Reading a nanobody interface on a BrnT toxin

A phenylalanine on one strand of a BrnT family toxin from Pseudomonadota lies within reach of two binding loops of the nanobody studied here. The site around it spans strands, loops and helices, mixing hydrophobic and charged side chains.

Target sequence: MKIEYDQNKREKTLLERGIDFARASEIFAGMHFTAEDCRQDYGEIRKITVGKLDARIVVMVWTPRGNGRRIISMRKANEREIKRFEKYLG

Starting nanobody: QVQLVESGGGLVQAEGSLRLSCLVSGDAVDFLGIGWYRQAPGKQREFVARINFEDYTNYADSVRGRFTISKDNSKKTLYLQMGSLQPEDTAVYYCRLNVNRDYWGQGTQVTVSS

Backbone model:
């Protein structure tokens, strides 16, 4: 599975949040939940995945790109989301 | 197993209001992607409204301003408050949960008389 992303956005997210888009395959390889996310999009299908990276619950927005996946954003789950999702993610 | 059960449909006069409910049961993450679709006789199923776990909402243009989607996580229930109903809103309304795959309810009939 090929992971794509905007390099500048990857670097900004890593600096500001300590989360690296380049590690998305680790999130997909573990326990995770994925749903469709179509907030006012211009015909592009977007997905939201809730999973784990380094024992932290993360929320990742991405879109399919042929055989690969393009990471659009990634953030830590907030306290309410952690409480909601931790029982499903182990 | 995830099960979705819609309720609250019925016959209502034009300009009237109706609130639909969708009870979500089973071992699912109830908040990731849930919404309402509808299908009128002889037409394709169409999107009505959606709410995600961040409480962002999205509406079809045909219902924006008239319908309101909401959820109550403690009751595992999704709602659709429908106002200013018109005959063209007549359809079977379906609840859809998208978590790893699609789950659909059996639908509830809404009939709007003129």
């Amino acid at each position: 599975m090929k992971i794509e992303y905007d390099q500048n956005k990857r670097e900004k997210t890593l600096l500001e949040r300590g989360i690296d888009f380049a590690r998305a395959s680790e999130i997909f390889a573990g326990m995770h939940f994925t749903a469709e996310d179509c907030r006012q999009d211009y015909g592009e299908i977007r997905k939201i995945t809730v999973g784990k990276l380094d024992a932290r619950i993360v929320v990742m927005v991405w879109t399919p790109r042929g055989n690969g996946r393009r990471i659009i954003s990634m953030r830590k789950a907030n306290e309410r989301e952690i409480k909601r999702f931790e029982k499903y993610l182990g | 197993q995830v099960q979705l059960v819609e309720s609250g449909g019925g016959l209502v006069q034009a300009e009237g209001s109706l609130r639909l409910s969708c009870l979500v049961s089973g071992d699912a993450v109830d908040f990731l992607g849930i919404g309402w679709y509808r299908q009128a006789p002889g037409k394709q199923r169409e999107f009505v409204a959606r709410i995600n776990f961040e409480d962002y909402t999205n509406y079809a243009d045909s219902v924006r301003g008239r319908f309101t989607i909401s959820k109550d996580n403690s009751k595992k229930t999704l709602y659709l408050q429908m106002g200013s109903l018109q005959p063209e809103d007549t359809a079977v309304y379906y609840c859809r949960l998208n978590v790893n795959r699609d789950y659909w309810g059996q639908g509830t009939q809404v009939t709007v008389s003129s």

Numbering is sequential along each chain, with no antibody scheme applied. All structures and effects on binding come from computation, and none is measured. Each candidate makes one edit to the running best, initially the starting nanobody.

What happens when Ala28 in CDR1 changes to Gly? The edit is predicted to weaken binding. The alanine's backbone hydrogen-bonds to target Tyr88, while the candidate has no reliable bound model. Glycine keeps the same backbone groups, so its extra flexibility may be the problem.

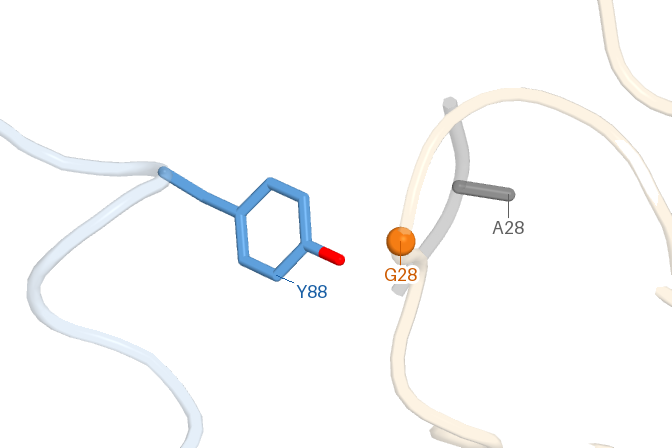
Ala28 to Gly, laid onto the earlier pose near target Tyr88, with the old side chain gray, the new one orange and target residues blue. The close-ups each come from a single predicted structure, whose polar contacts are dashed; the text counts only contacts that most of the models share.

How does Phe53 to Tyr in CDR2 fare? Predicted binding is essentially unchanged. Phenylalanine lies against target Ile48, Val50, Val59, Glu81 and Phe85, with a backbone hydrogen bond to Arg84. Tyrosine leaves the three aliphatic residues, rests against Glu81, Arg84 and Phe85, and hydrogen-bonds to Glu81 and Arg80. Elsewhere, binder Asn100 gains a hydrogen bond, Asn58 loses one, and Glu54 loses its salt bridge to target Arg75. Gains and losses seem to cancel, and phenylalanine stays.

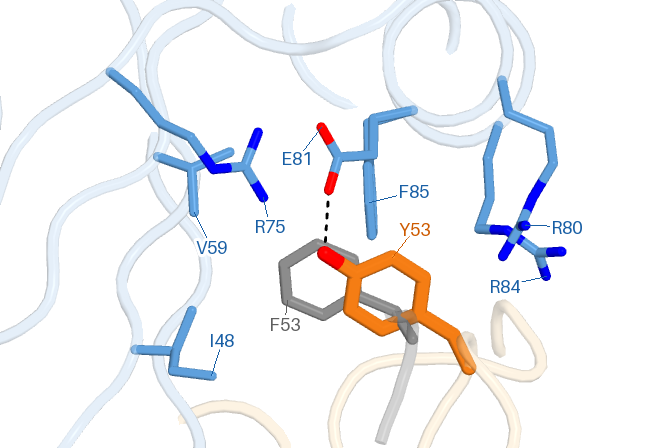
Phe53 to Tyr, with target Ile48, Val59, Arg75, Arg80, Glu81, Arg84 and Phe85.

What does Val29 to Gly do in CDR1? Predicted affinity is much lower. Valine nestles among target Phe33, Phe85 and Tyr88, and with glycine the placement of the nanobody becomes uncertain. Removing the side chain probably leaves this aromatic patch uncovered.

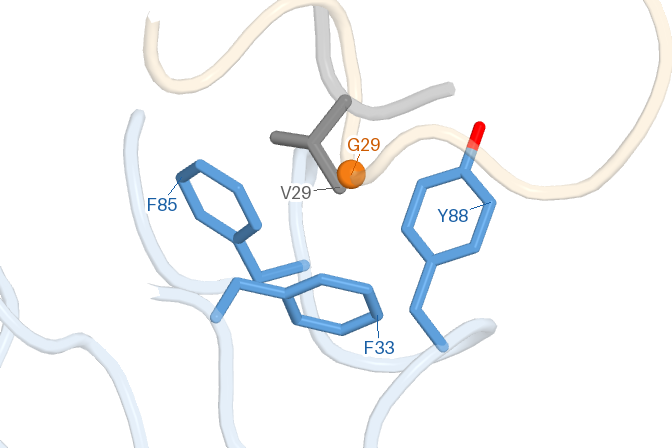
Val29 to Gly, with target Phe33, Phe85 and Tyr88.

Does Asn58 to Asp in CDR2 make a difference? Predicted binding stays about level. Asparagine hydrogen-bonds to target Gln40 and the backbone of Cys38, whereas aspartate only grazes Cys38. Those bonds apparently add little here, and the edit is not kept.

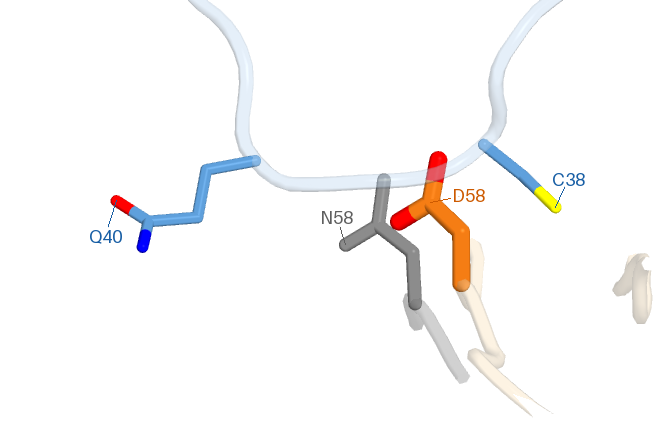
Asn58 to Asp, with target Cys38 and Gln40.

What follows from Leu32 to Lys in CDR1? The edit is computed to be strongly unfavorable. Leucine fits against target Phe33, Ala35, Val50 and Phe85, and no dependable complex emerges with lysine. A charged group is likely costly on such a nonpolar surface.

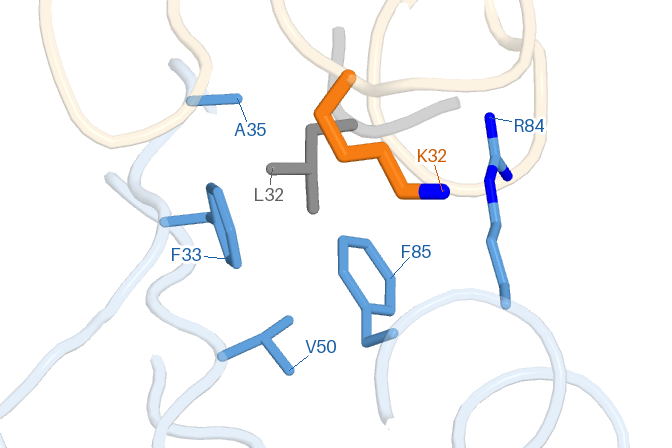
Leu32 to Lys, with target Phe33, Ala35, Val50, Arg84 and Phe85.

What is the effect of Gly33 to Phe in the binder's CDR1? The predicted effect is negative. Glycine scarcely reaches target Ala35, and the candidate cannot be placed with confidence. A rigid aromatic ring may not fit the available space.

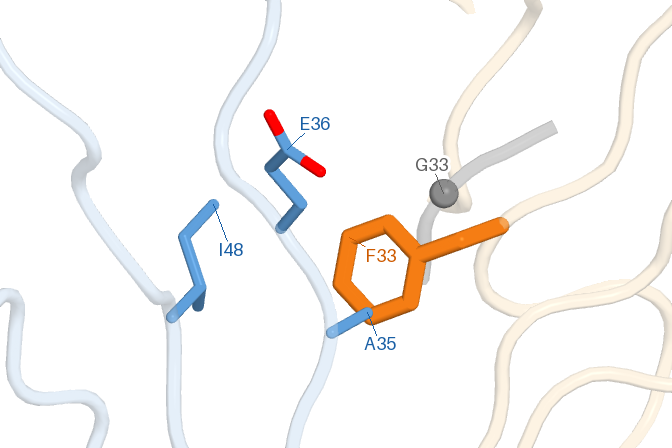
Binder Gly33 to Phe, with target Ala35, Glu36 and Ile48.

How does Asn52 to Arg in CDR2 compare? The predicted effect is neutral. Asparagine only brushes target Asp37 and Ile48. Arginine forms a salt bridge with Asp37 but also lies against Arg39, another positive charge. Binder Tyr56 loses contact with that arginine, and Asn58 loses its hydrogen bond to target Cys38. These costs plausibly offset the new bridge, and the running best stands.

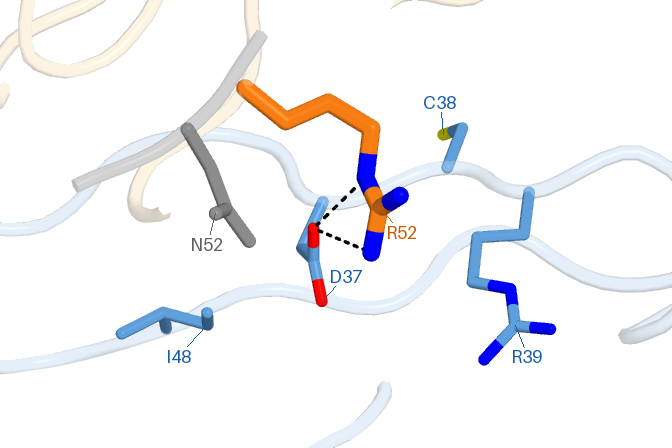
Asn52 to Arg, with target Asp37, Cys38, Arg39 and Ile48.

What comes of Asp27 to Val in CDR1? Predicted binding is reduced. Aspartate makes only glancing contact with target Tyr88, and the valine candidate has no trustworthy pose. So slight a contact does not explain the loss.

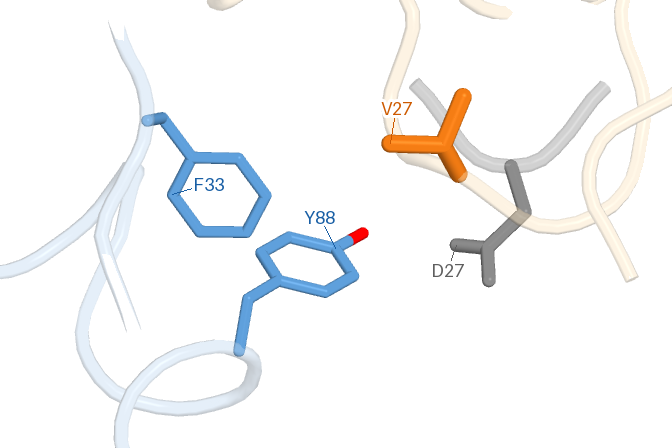
Asp27 to Val, with target Phe33 and Tyr88.

In CDR3, what does Asn100 to Lys do? It is predicted to weaken binding sharply. Asparagine rests on target Phe33 and hydrogen-bonds to the backbone of Thr34 through both its own backbone and its side chain. With lysine the bound arrangement is unresolved, perhaps because a long, charged chain cannot reproduce the short amide's bond to the strand.

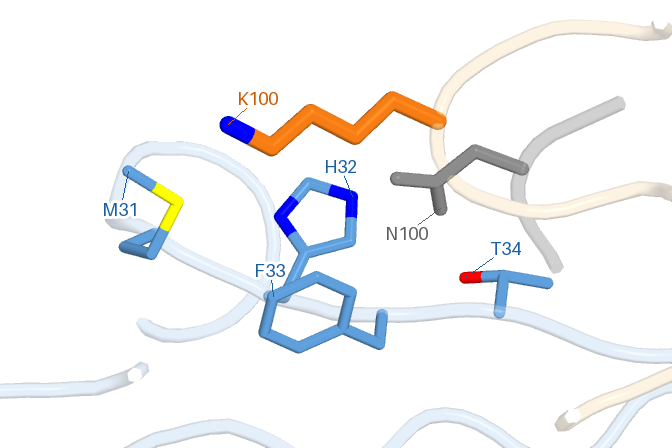
Asn100 to Lys, with target Met31, His32, Phe33 and Thr34.

What is the effect of Gly33 to Leu in the binder's CDR1? Predicted affinity is much higher. Where glycine hardly meets target Ala35, leucine presses against Glu36. Binder Glu54 also gains a salt bridge to target Arg39, while Ala28 loses its hydrogen bond to target Tyr88 and Phe53 leaves target Val50. Leucine probably fills empty space that the stiffer phenylalanine ring cannot use. This candidate becomes the running best.

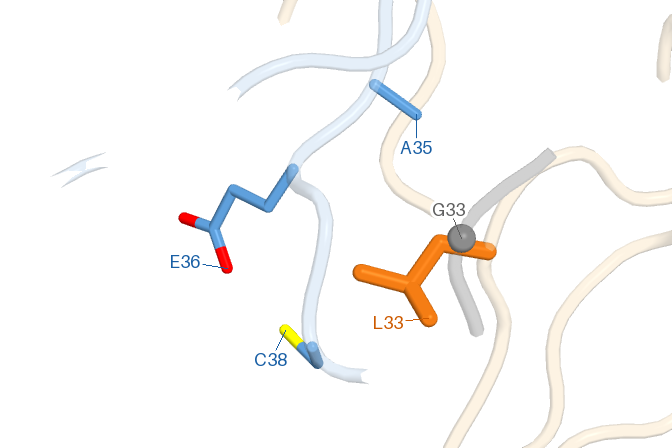
Binder Gly33 to Leu, with target Ala35, Glu36 and Cys38.

With that leucine in place, how does Asn58 to Asp fare? Predicted binding is improved. Asparagine here touches target Cys38 and hydrogen-bonds to its backbone. Aspartate keeps only a faint contact, but binder Asn52 and Tyr56 now close against Cys38. The benefit may come from this repacking of CDR2, which is not seen when the same edit is made without the leucine. The running best now carries both edits.

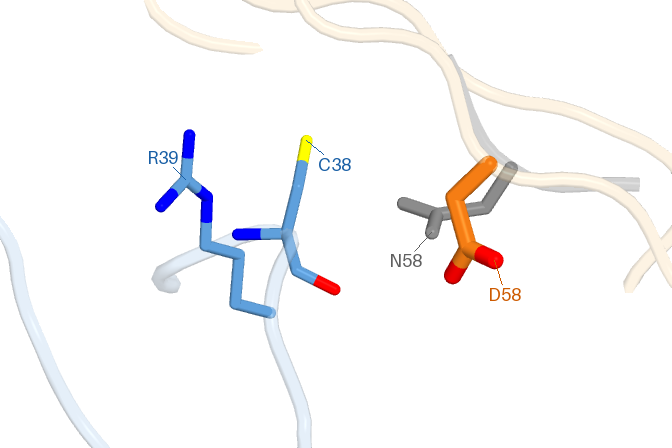
Asn58 to Asp, with target Cys38 and Arg39.

What happens when the binder's Leu33 changes to Tyr? The predicted effect is strongly negative. Leucine sits against target Glu36, whereas tyrosine yields no convincing complex. Together with the phenylalanine result, this suggests room for a medium aliphatic side chain but not for a ring.

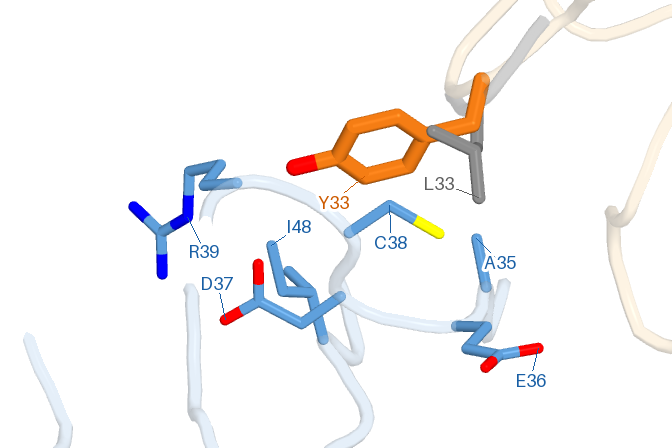
Binder Leu33 to Tyr, with target Ala35, Glu36, Asp37, Cys38, Arg39 and Ile48.

How does Arg96 to Ile in CDR3 turn out? Predicted binding is greatly reduced. Arginine forms a salt bridge with target Glu36, and the isoleucine candidate's position is uncertain. A short, uncharged side chain cannot pair with that carboxylate, which likely accounts for the drop.

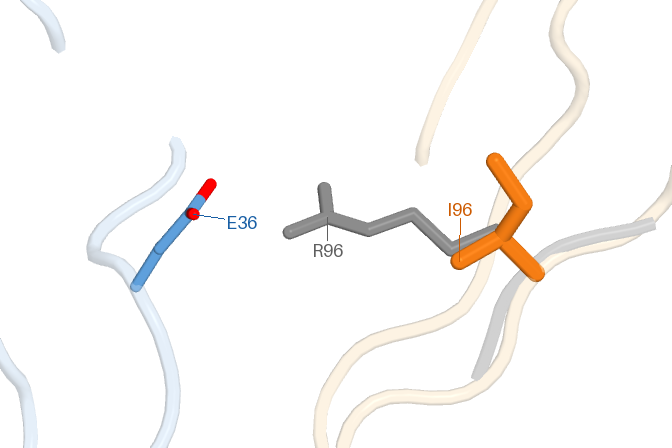
Arg96 to Ile, laid onto the earlier pose near target Glu36.

What does Phe53 to Glu do in CDR2? It is computed to be highly unfavorable. In the running best the ring contacts target Ile48, Val59, Glu81 and Phe85, and glutamate gives no reliable model. Unlike tyrosine, it gives up the ring and would bring a negative charge near Glu81, either of which could be responsible.

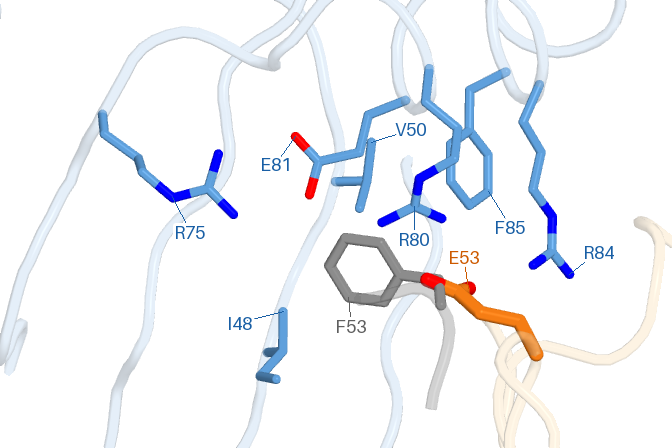
Phe53 to Glu, with target Ile48, Val50, Arg75, Arg80, Glu81, Arg84 and Phe85.

Does Asp30 to Leu in CDR1 change anything? Predicted affinity is about the same. Aspartate lies against target Arg84 and forms a salt bridge with it. Leucine instead occupies target Phe33, Phe85 and Tyr88, while binder Val29 loses all three and Ala28 picks up Tyr88. One hydrophobic side chain seems simply to replace another on the patch, and aspartate stays.

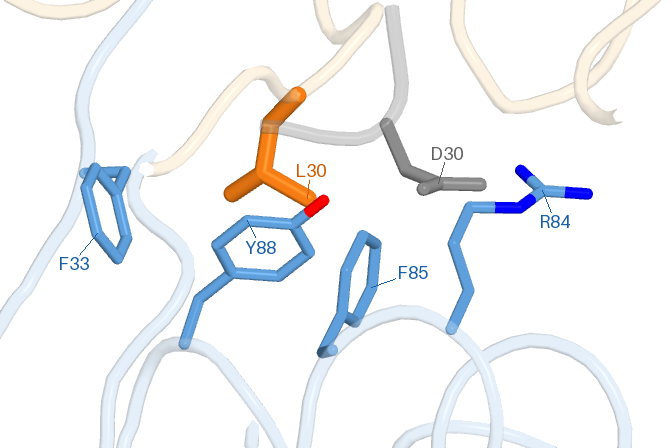
Asp30 to Leu, with target Phe33, Arg84, Phe85 and Tyr88.

What follows from Leu32 to Ile in CDR1? Predicted affinity is far lower. Isoleucine keeps leucine's contacts with target Phe33, Ala35 and Phe85 but misses Thr34. Binder Val29 comes away from target Phe85 and Tyr88, and Asn52 from target Cys38. New contacts from binder Asp30 to target Tyr88 and from binder Tyr56 to the backbone of target Arg39 evidently do not compensate. Branching closer to the backbone may disturb the loop's fit, so hydrophobicity alone appears insufficient.

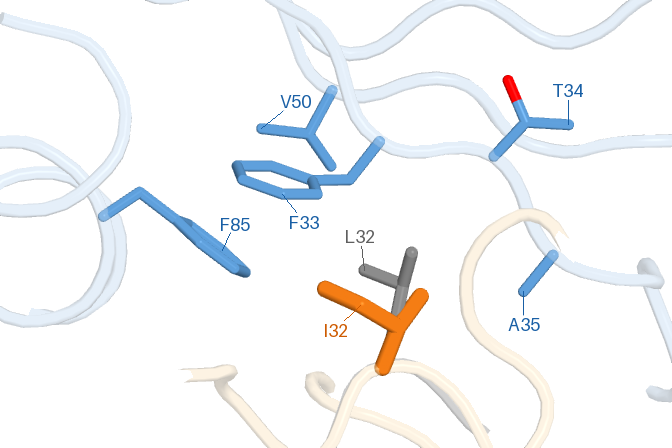
Leu32 to Ile, with target Phe33, Thr34, Ala35, Val50 and Phe85.

How does Arg96 to Leu in CDR3 compare? It is predicted to weaken binding severely. Leucine cannot make arginine's salt bridge to target Glu36, and the complex is poorly defined. Its resemblance to the isoleucine result points to lost charge and reach rather than to branching.

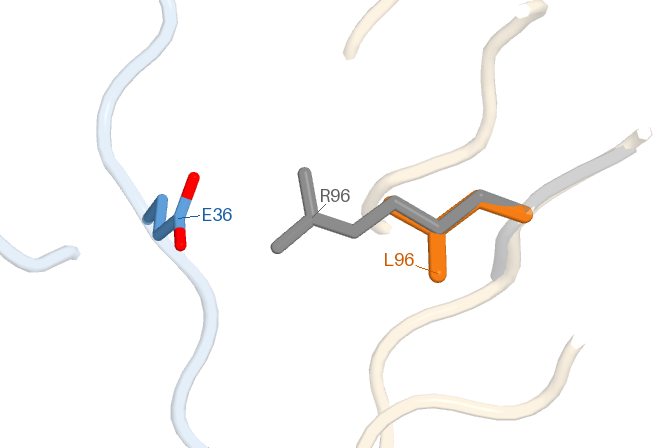
Arg96 to Leu, laid onto the earlier pose near target Glu36.

The best design overall carries Gly33 to Leu and Asn58 to Asp. Its predicted binding is much stronger than the starting nanobody's, and its interface is modelled with confidence.

Final nanobody: QVQLVESGGGLVQAEGSLRLSCLVSGDAVDFLLIGWYRQAPGKQREFVARINFEDYTDYADSVRGRFTISKDNSKKTLYLQMGSLQPEDTAVYYCRLNVNRDYWGQGTQVTVSS

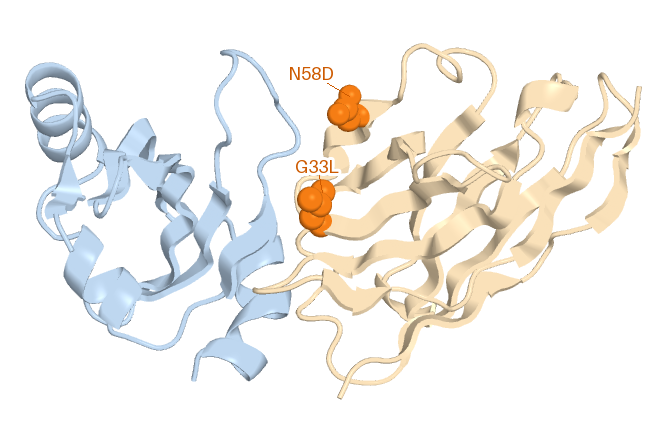
The whole final complex, with the target pale blue, the binder pale orange and the side chains that differ from the start as orange spheres.

The predictions favor a binder that covers target Phe33, Phe85 and Tyr88 with hydrophobic side chains, using Val29 across all three and specifically leucine at 32 against the phenylalanines. They favor an aromatic ring at binder position 53 near target Glu81 and Phe85. Along the target's strand, they favor Asn100 bonding to the backbone of Thr34, with Arg96 and Leu33 meeting Glu36 through charge and packing. Aspartate at binder position 58 is favored once Leu33 is present, while positions 30 and 52 tolerate the substitutions tried.

On the same computed evidence, the binder should avoid glycine at 28 or 29, valine at 27, lysine at 32 or 100, isoleucine at 32, aromatic rings at 33, glutamate at 53 and aliphatic replacements for Arg96.